# Tuning a nanobody against a Chitinibacter DUF2531 protein

The nanobody covers a patch of strands and neighboring loops on a DUF2531 family protein from Chitinibacter, possibly one domain of it. Valine, leucine and threonine side chains lie here among polar and charged groups. All structures and binding outcomes below are computer predictions, not measurements.

Target: MLISAALFLAVATIPSPTSERDQLRQSEHMYWRAINTQQIDLWMGKEEVWRLTVSPNCPAWPTGNLTLVTRKGHFKRQQSIVANASDSCRLMRIEPQPGSANHSLPTLKVLTVDVNSPKGNNKP

Starting nanobody: QVQLVESGGGLVQTGDSLRLSCAASGRTIGSLSMGWFRQAPGKERELVAAILANSDDTYYADFAKGRFTISRDNAKNMLYLRMSSLKPEDTAVYYCAAVESFSFSSNPSKLSYWGQGTQVTVSS

Computed backbone of the complex, before any changes:
Amino acid sequence: MLISAALFLAVATIPSPTSERDQLRQSEHMYWRAINTQQIDLWMGKEEVWRLTVSPNCPAWPTGNLTLVTRKGHFKRQQSIVANASDSCRLMRIEPQPGSANHSLPTLKVLTVDVNSPKGNNKP
Amino acid sequence: QVQLVESGGGLVQTGDSLRLSCAASGRTIGSLSMGWFRQAPGKERELVAAILANSDDTYYADFAKGRFTISRDNAKNMLYLRMSSLKPEDTAVYYCAAVESFSFSSNPSKLSYWGQGTQVTVSS
Repeated sequence: MLISAALFLAVATIPSPTSERDQLRQSEHMYWRAINTQQIDLWMGKEEVWRLTVSPNCPAWPTGNLTLVTRKGHFKRQQSIVANASDSCRLMRIEPQPGSANHSLPTLKVLTVDVNSPKGNNKP
Repeated sequence: QVQLVESGGGLVQTGDSLRLSCAASGRTIGSLSMGWFRQAPGKERELVAAILANSDDTYYADFAKGRFTISRDNAKNMLYLRMSSLKPEDTAVYYCAAVESFSFSSNPSKLSYWGQGTQVTVSS
């Protein structure tokens, strides 16, 4: 009784492991909506929406415009993105939210300060 | 077009306070993002503080937090930087800068309007 080594040649399309990013380039006009105490949706235009998740120890979201920090024009994971917040308040996840793109654009704006590379206080 | 003129610099001692002023002309400053930079001899121009367009939202560099306060008076078309607990390492030329944007960059090449600077010298 010979068992041939059946070579299982599966032609598999490897699914993309995640749509998350480590960085997100800011746009000139951005808008936002709070999802919960740790998450916002960020509109980069009418059709491009990203969900940003921050660590638990960040300040509460404002009721008005939101000021965020970019570095080299990008929101960067593992770095502080909330202006004047403690260094332990960091961006944890950046995920696309294409389902939100079909909703009306929020009216509250994101303002940014683009800073040079962080000095020691912004390192994890 | 916006023209910016700084004043209020001078020679002071360690521990002193000083208020810098930036007179703007050409348009009202409430719709501009504005800030203060400084440049010590042999160093790059660095962001000190910013105040963002159509808001009172501010940002401070780490060395300025707790010691410096940026503010503006829209009726007088003036931007201010109050500096307290001054140290010799605060010795620099201080510049006022502005841009018509919801984003304020620490990269000087991204800003549209600059003053000529005012010298602050802090002696031991």

Numbering is sequential along each chain. At the start, the binder's CDR2 lies over target Thr67, Val69, Leu111, Val113 and Val115, while CDR3 pairs with the target backbone at Thr112 and Asp114. Each variant is made from, and compared with, the working design, the best so far.

## 1. What do D57H and Y59M do in CDR2?

Result: The variant scores far below the starting design and is dropped. Binder Asp57 hydrogen-bonds to target Thr67, and binder Tyr59 covers target Val69, Val113 and Val115. With both replaced, the model cannot place the nanobody reliably, so the new contacts are unknown.

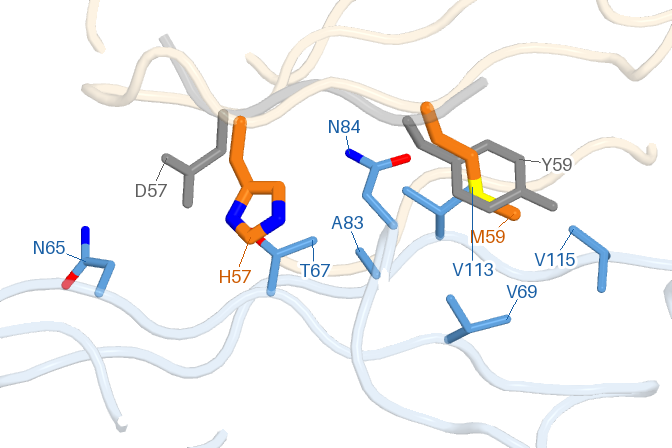
D57H and Y59M near target Thr67, Val69 and Val113, with old side chains gray, new ones orange and target residues blue. Dashes in these pictures mark polar contacts in a single prediction; the text goes by what most predictions agree on, which may be fewer bonds.

## 2. How do E100D and F102L affect CDR3?

Result: The pair ranks far higher and enters the working design. Binder position 100 has no lasting target contact either way. Leu102 keeps the phenylalanine's packing against target Leu111 but loses the Lys109 contact and the backbone bond to Thr112.

Binder Ser103 trades its hydrogen bonds to target Gln26 and Thr112 for packing against Thr112 and a bond to its backbone. Binder Phe104 gains target Val113, while binder Leu52 leaves Leu111. The loop may sit better, but neither mutation can be credited alone.

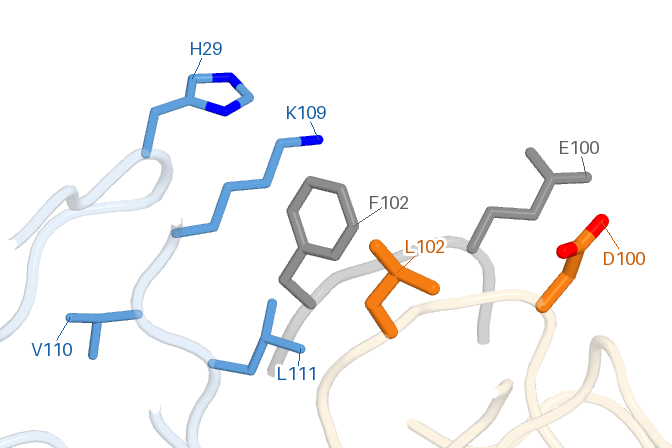
E100D and F102L with target Lys109, Val110 and Leu111.

## 3. What follows from Y59T, S106N and S109T?

Result: These are expected to hurt greatly, and the working design stands. No dependable pose emerges. Threonine offers less nonpolar surface than binder Tyr59, and asparagine might disturb binder Ser106's bonds to the backbone of target Asp114 and Asn116. Binder Ser109 has no steady contact to lose.

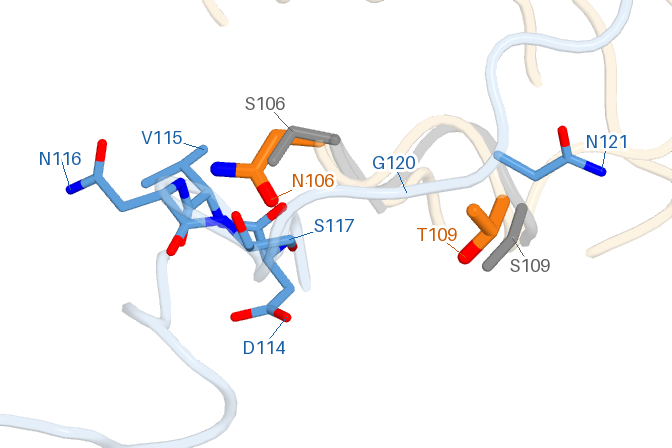
S106N and S109T, overlaid on the earlier pose, near target Asp114 and Asn116.

## 4. What about S106I with S109A?

Result: Predicted affinity is far lower, so neither is kept. Binder Ile106 retains backbone pairing with target Asp114 and packs against Val115, but lacks serine's additional bonds to Asp114 and Asn116. Binder Ala109 only grazes target Gly120. Among other shifts, binder Tyr59 loses target Val69 and binder Tyr60 loses Asn84, suggesting that CDR2 is disturbed too.

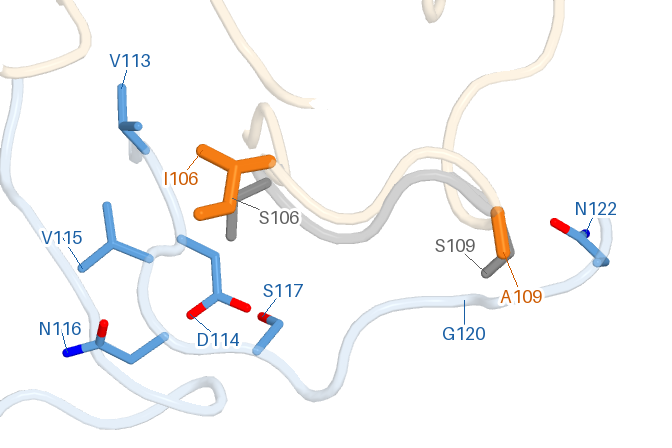
S106I and S109A near target Asp114, Val115 and Gly120.

## 5. How do F104Y and S106T fare?

Result: The variant ranks far lower and is set aside. Binder Tyr104 keeps the backbone bonds to target Thr112 and Asp114 but loses the packing against Val113. Binder Thr106 preserves serine's bonds and adds target Val115. These modest changes do not explain so large a drop, though an extra hydroxyl and methyl could crowd the paired backbones.

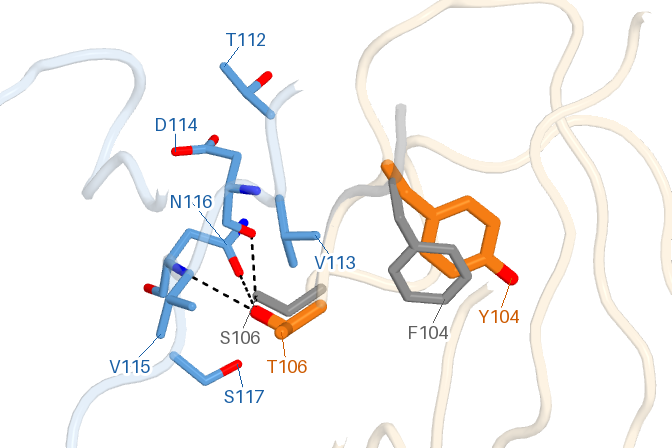
F104Y and S106T beside target Thr112 through Asn116.

## 6. What happens with F104K and S106L?

Result: The pair is computed to be strongly unfavorable and is discarded. Its placement is uncertain. Lysine puts a charge where binder Phe104 meets nonpolar target Val113, and leucine removes binder Ser106's hydroxyl. Either could contribute.

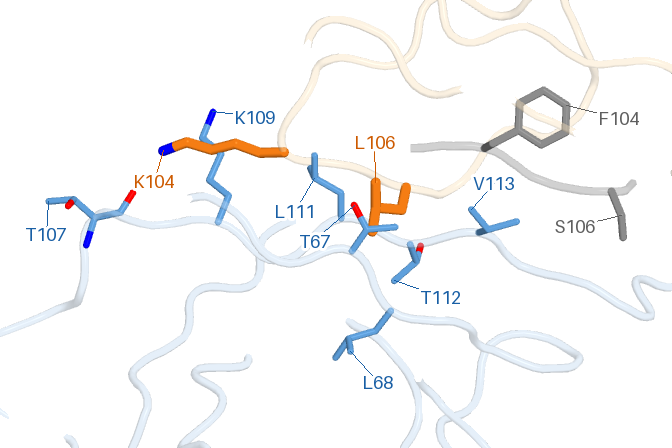
F104K and S106L, overlaid on the earlier pose, with target Leu111, Thr112 and Val113.

## 7. What do D57N, L102D and S103T change?

Result: The variant scores above the working design and replaces it. The pose shifts. Binder Asn57 keeps the hydrogen bond to target Thr67, adds one to the backbone of Asn65 and packs against Leu111. Binder Asp102 still touches target Leu111, forms a salt bridge with Lys109 and restores backbone pairing with Thr112. Binder Thr103 hydrogen-bonds to target Gln26 and Thr112, where serine held Thr112's backbone.

Binder Leu52 regains target Leu111 and binder Lys65 meets target Asn84, while binder Phe104 leaves Val113. Better-matched polar groups plausibly explain the gain, which belongs to the three mutations together.

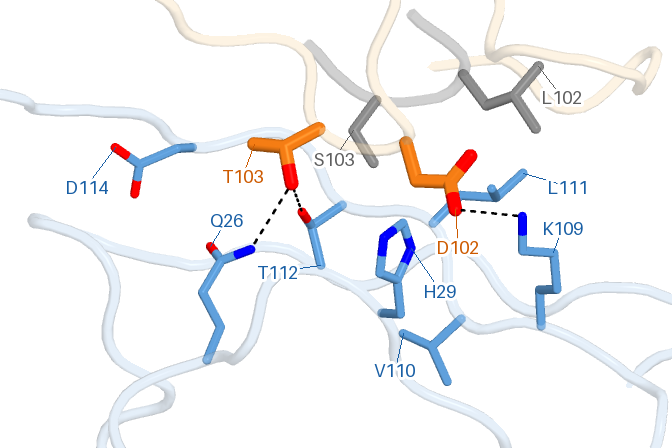
L102D and S103T with target Gln26, Lys109, Leu111 and Thr112.

## 8. Where do T58Y and T103N lead?

Result: Predicted affinity is lower, and both threonines stay. Binder position 58 bonds to target Asn84 through its backbone, which tyrosine preserves. Binder Asn103 keeps target Thr112 but swaps Gln26 for the backbone of Glu28, and binder Phe104 regains Val113. The longer amide may fit less well, though Tyr58 could also be responsible.

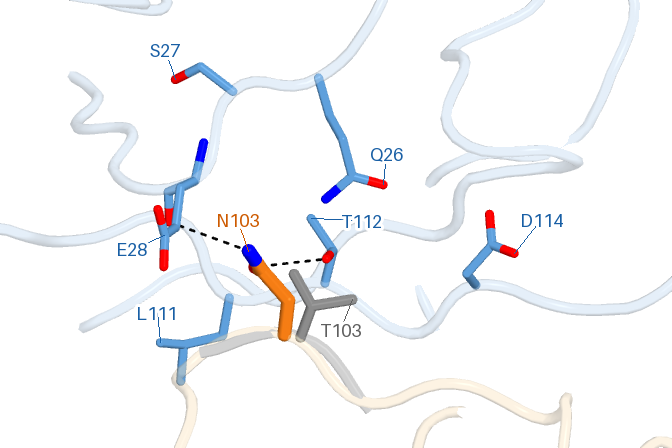
T103N near target Gln26, Glu28 and Thr112.

## 9. What if A50L and L52A move a leucine along CDR2?

Result: The exchange is expected to hurt and is not adopted. Binder Leu50 reaches target Val113, where alanine had no steady contact. Binder Ala52, however, only brushes target Thr67, whereas Leu52 spans Thr67, Leu111 and Val113. Leucine seems to cover this largely nonpolar patch better from position 52.

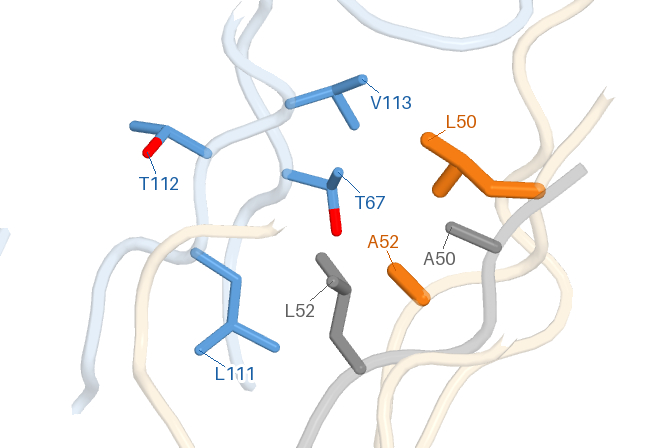
A50L and L52A facing target Thr67, Leu111 and Val113.

## 10. How does CDR3 respond to T103I, F104I and S105L?

Result: The variant scores far below the working design, which is retained. The model settles on no reliable arrangement. Isoleucine cannot make binder Thr103's side-chain bonds to target Gln26 and Thr112. Branching at binder position 104 might alter backbone pairing, while binder Ser105 has only a glancing contact with target Asp114 to lose.

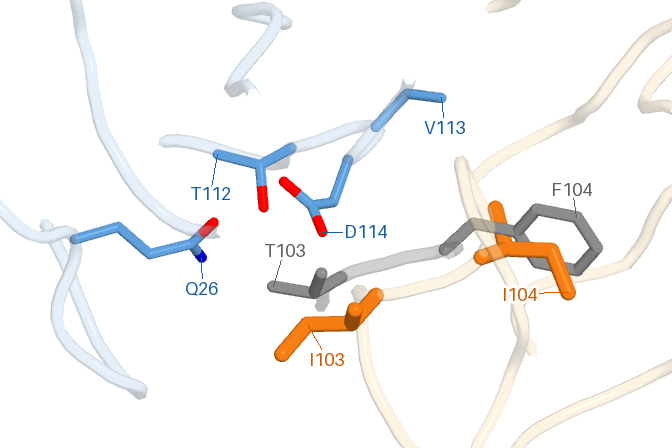
T103I and F104I, overlaid on the earlier pose, near target Gln26, Thr112 and Asp114.

## 11. What comes of A50Y, Y59L and S106G?

Result: This combination ranks far lower and goes no further. Without a trustworthy pose, the cause is open. On the binder, it adds bulk at position 50, removes the ring covering the target's valines, and replaces a hydrogen-bonding serine with flexible glycine.

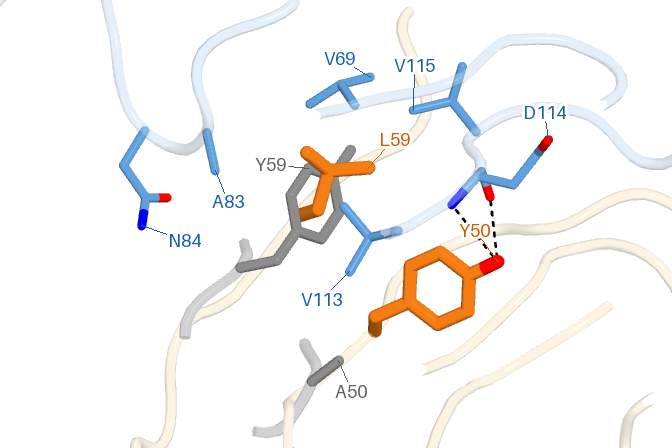
A50Y and Y59L near target Val69, Val113 and Val115.

## 12. What is the effect of Y59E and N107L?

Result: Predicted affinity falls sharply, so the working design is unchanged. Binder Glu59 touches target Val69 and Val113 and bonds to the backbone of Asn84, but loses Val115. Binder Tyr60 and Lys65 both let go of target Asn84. Binder position 107 makes no steady contact either way, so trading a ring for a charge beside the valines is the likelier cause.

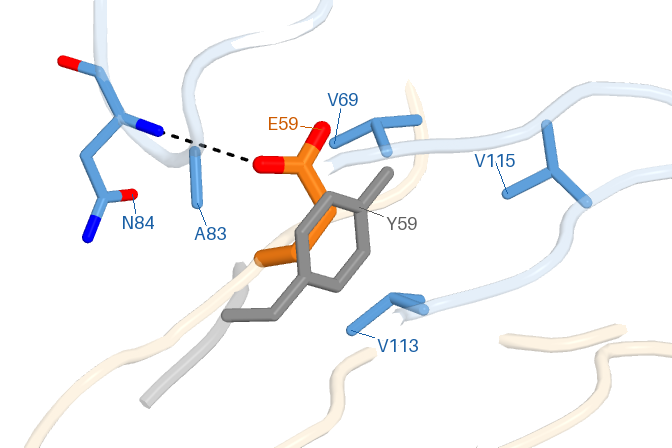
Y59E among target Val69, Asn84, Val113 and Val115.

## 13. How do Y59N and S105D compare?

Result: The pair is computed to be highly unfavorable and is left behind. Its binding geometry is unresolved. Binder Asn59 is probably too small and polar to cover the target's valines, and binder Asp105 could repel target Asp114.

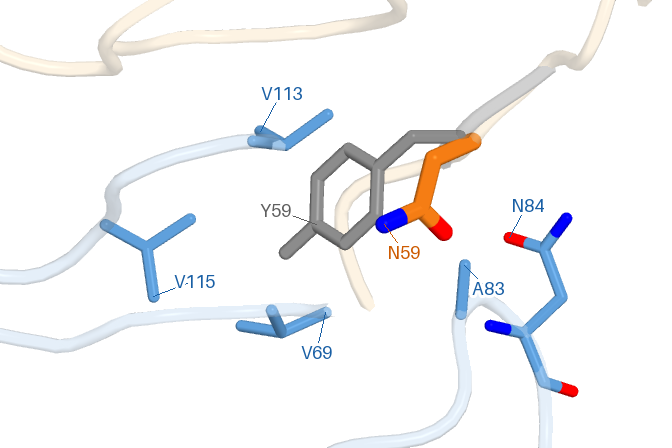
Y59N, overlaid on the earlier pose, near target Val69, Val113 and Val115.

## 14. What do Y59L and T103S do together?

Result: The variant scores far below the working design and is dropped. Binder Leu59 keeps target Val69 and Val113 but exchanges Val115 for Ala83. Binder Ser103 holds target Thr112 without reaching Gln26. The pose shifts, breaking binder Asn57's bond to target Asn65 and binder Asp102's to Thr112, so the cost may be spread across both loops.

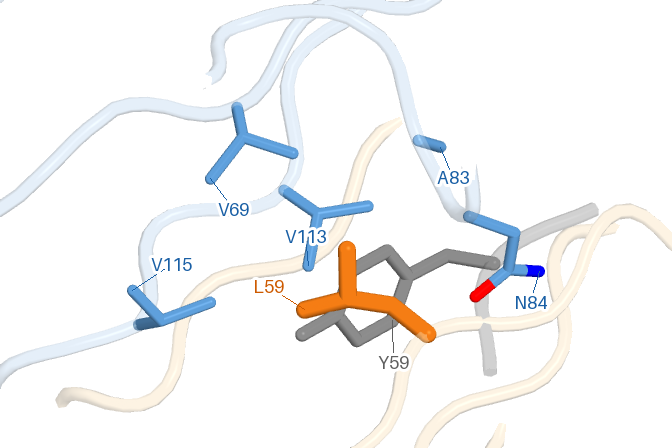
Y59L with target Val69, Ala83, Val113 and Val115.

## 15. And Y59L paired with S109I?

Result: The pair ranks far lower and is not kept. Binder Leu59 again gains target Ala83 and loses Val115, and binder Lys65 leaves target Asn84. Binder position 109 has no steady contact before or after. This points to tyrosine's size and reach, since a nonpolar side chain alone appears insufficient.

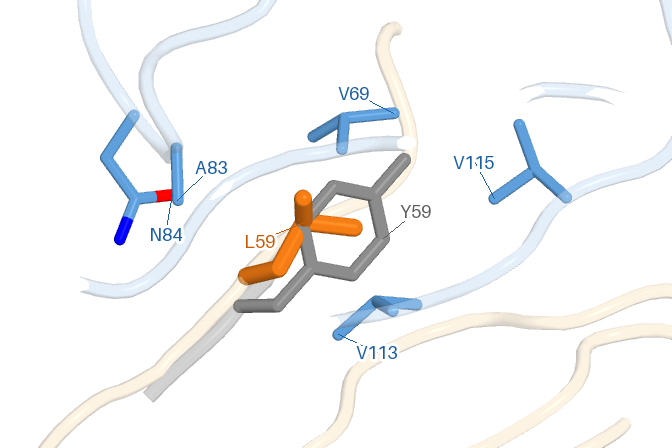
Y59L beside target Ala83, Val113 and Val115.

## 16. What do S106E and N107F bring?

Result: Predicted affinity is lower, and the working design stays. Binder Glu106 keeps backbone pairing with target Asp114 and a bond to Asn116's backbone, and packs against Val115 and Asn116. It loses serine's additional bond to Asp114. Binder Phe107 newly touches target Asn116. The added packing may not repay the lost bond and a negative charge near Asp114.

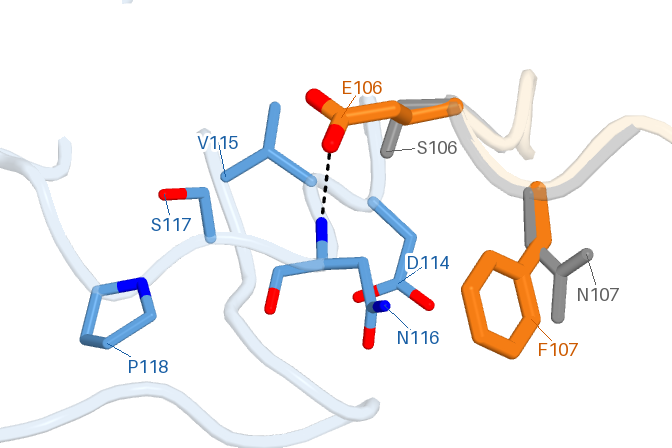
S106E and N107F near target Asp114, Val115 and Asn116.

## What this target wants from a binder

The best design is variant 7, carrying D57N, E100D, F102D and S103T. It ranks far above the start, and its interface is predicted with confidence.

Final nanobody: QVQLVESGGGLVQTGDSLRLSCAASGRTIGSLSMGWFRQAPGKERELVAAILANSDNTYYADFAKGRFTISRDNAKNMLYLRMSSLKPEDTAVYYCAAVDSDTFSSNPSKLSYWGQGTQVTVSS

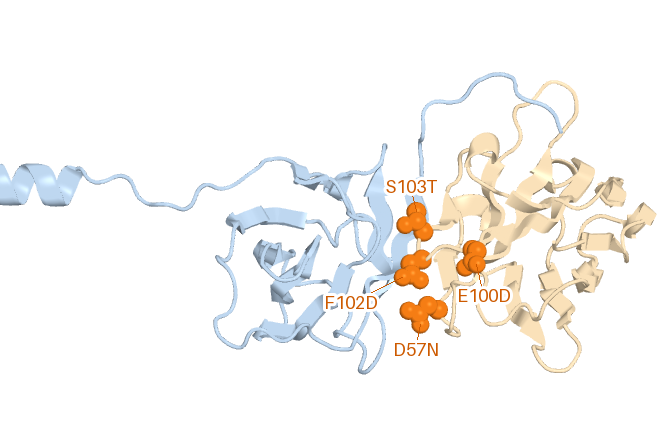
The whole final complex, with the target pale blue, the binder pale orange and side chains that differ from the start as orange spheres.

The predictions favor CDR3 backbone pairing with target Thr112 and Asp114 through binder positions 102, 104 and 106. The preferred side chains are aspartate at 102 facing target Lys109, threonine at 103 bridging target Gln26 and Thr112, phenylalanine at 104, and a small serine at 106 bonding to the target backbone.

In CDR2, they favor leucine at 52 over target Leu111 and Val113, asparagine at 57 bonding to target Asn65 and Thr67, and tyrosine at 59 spanning target Val69, Val113 and Val115. The backbone of binder positions 58 and 60 holds target Asn84.

They argue against shrinking binder Leu52 or replacing Tyr59, Phe104 or Ser106. Every variant altering one of those last three ranks lower, even when it adds contacts. Because mutations always come in groups, each single-position preference remains an inference.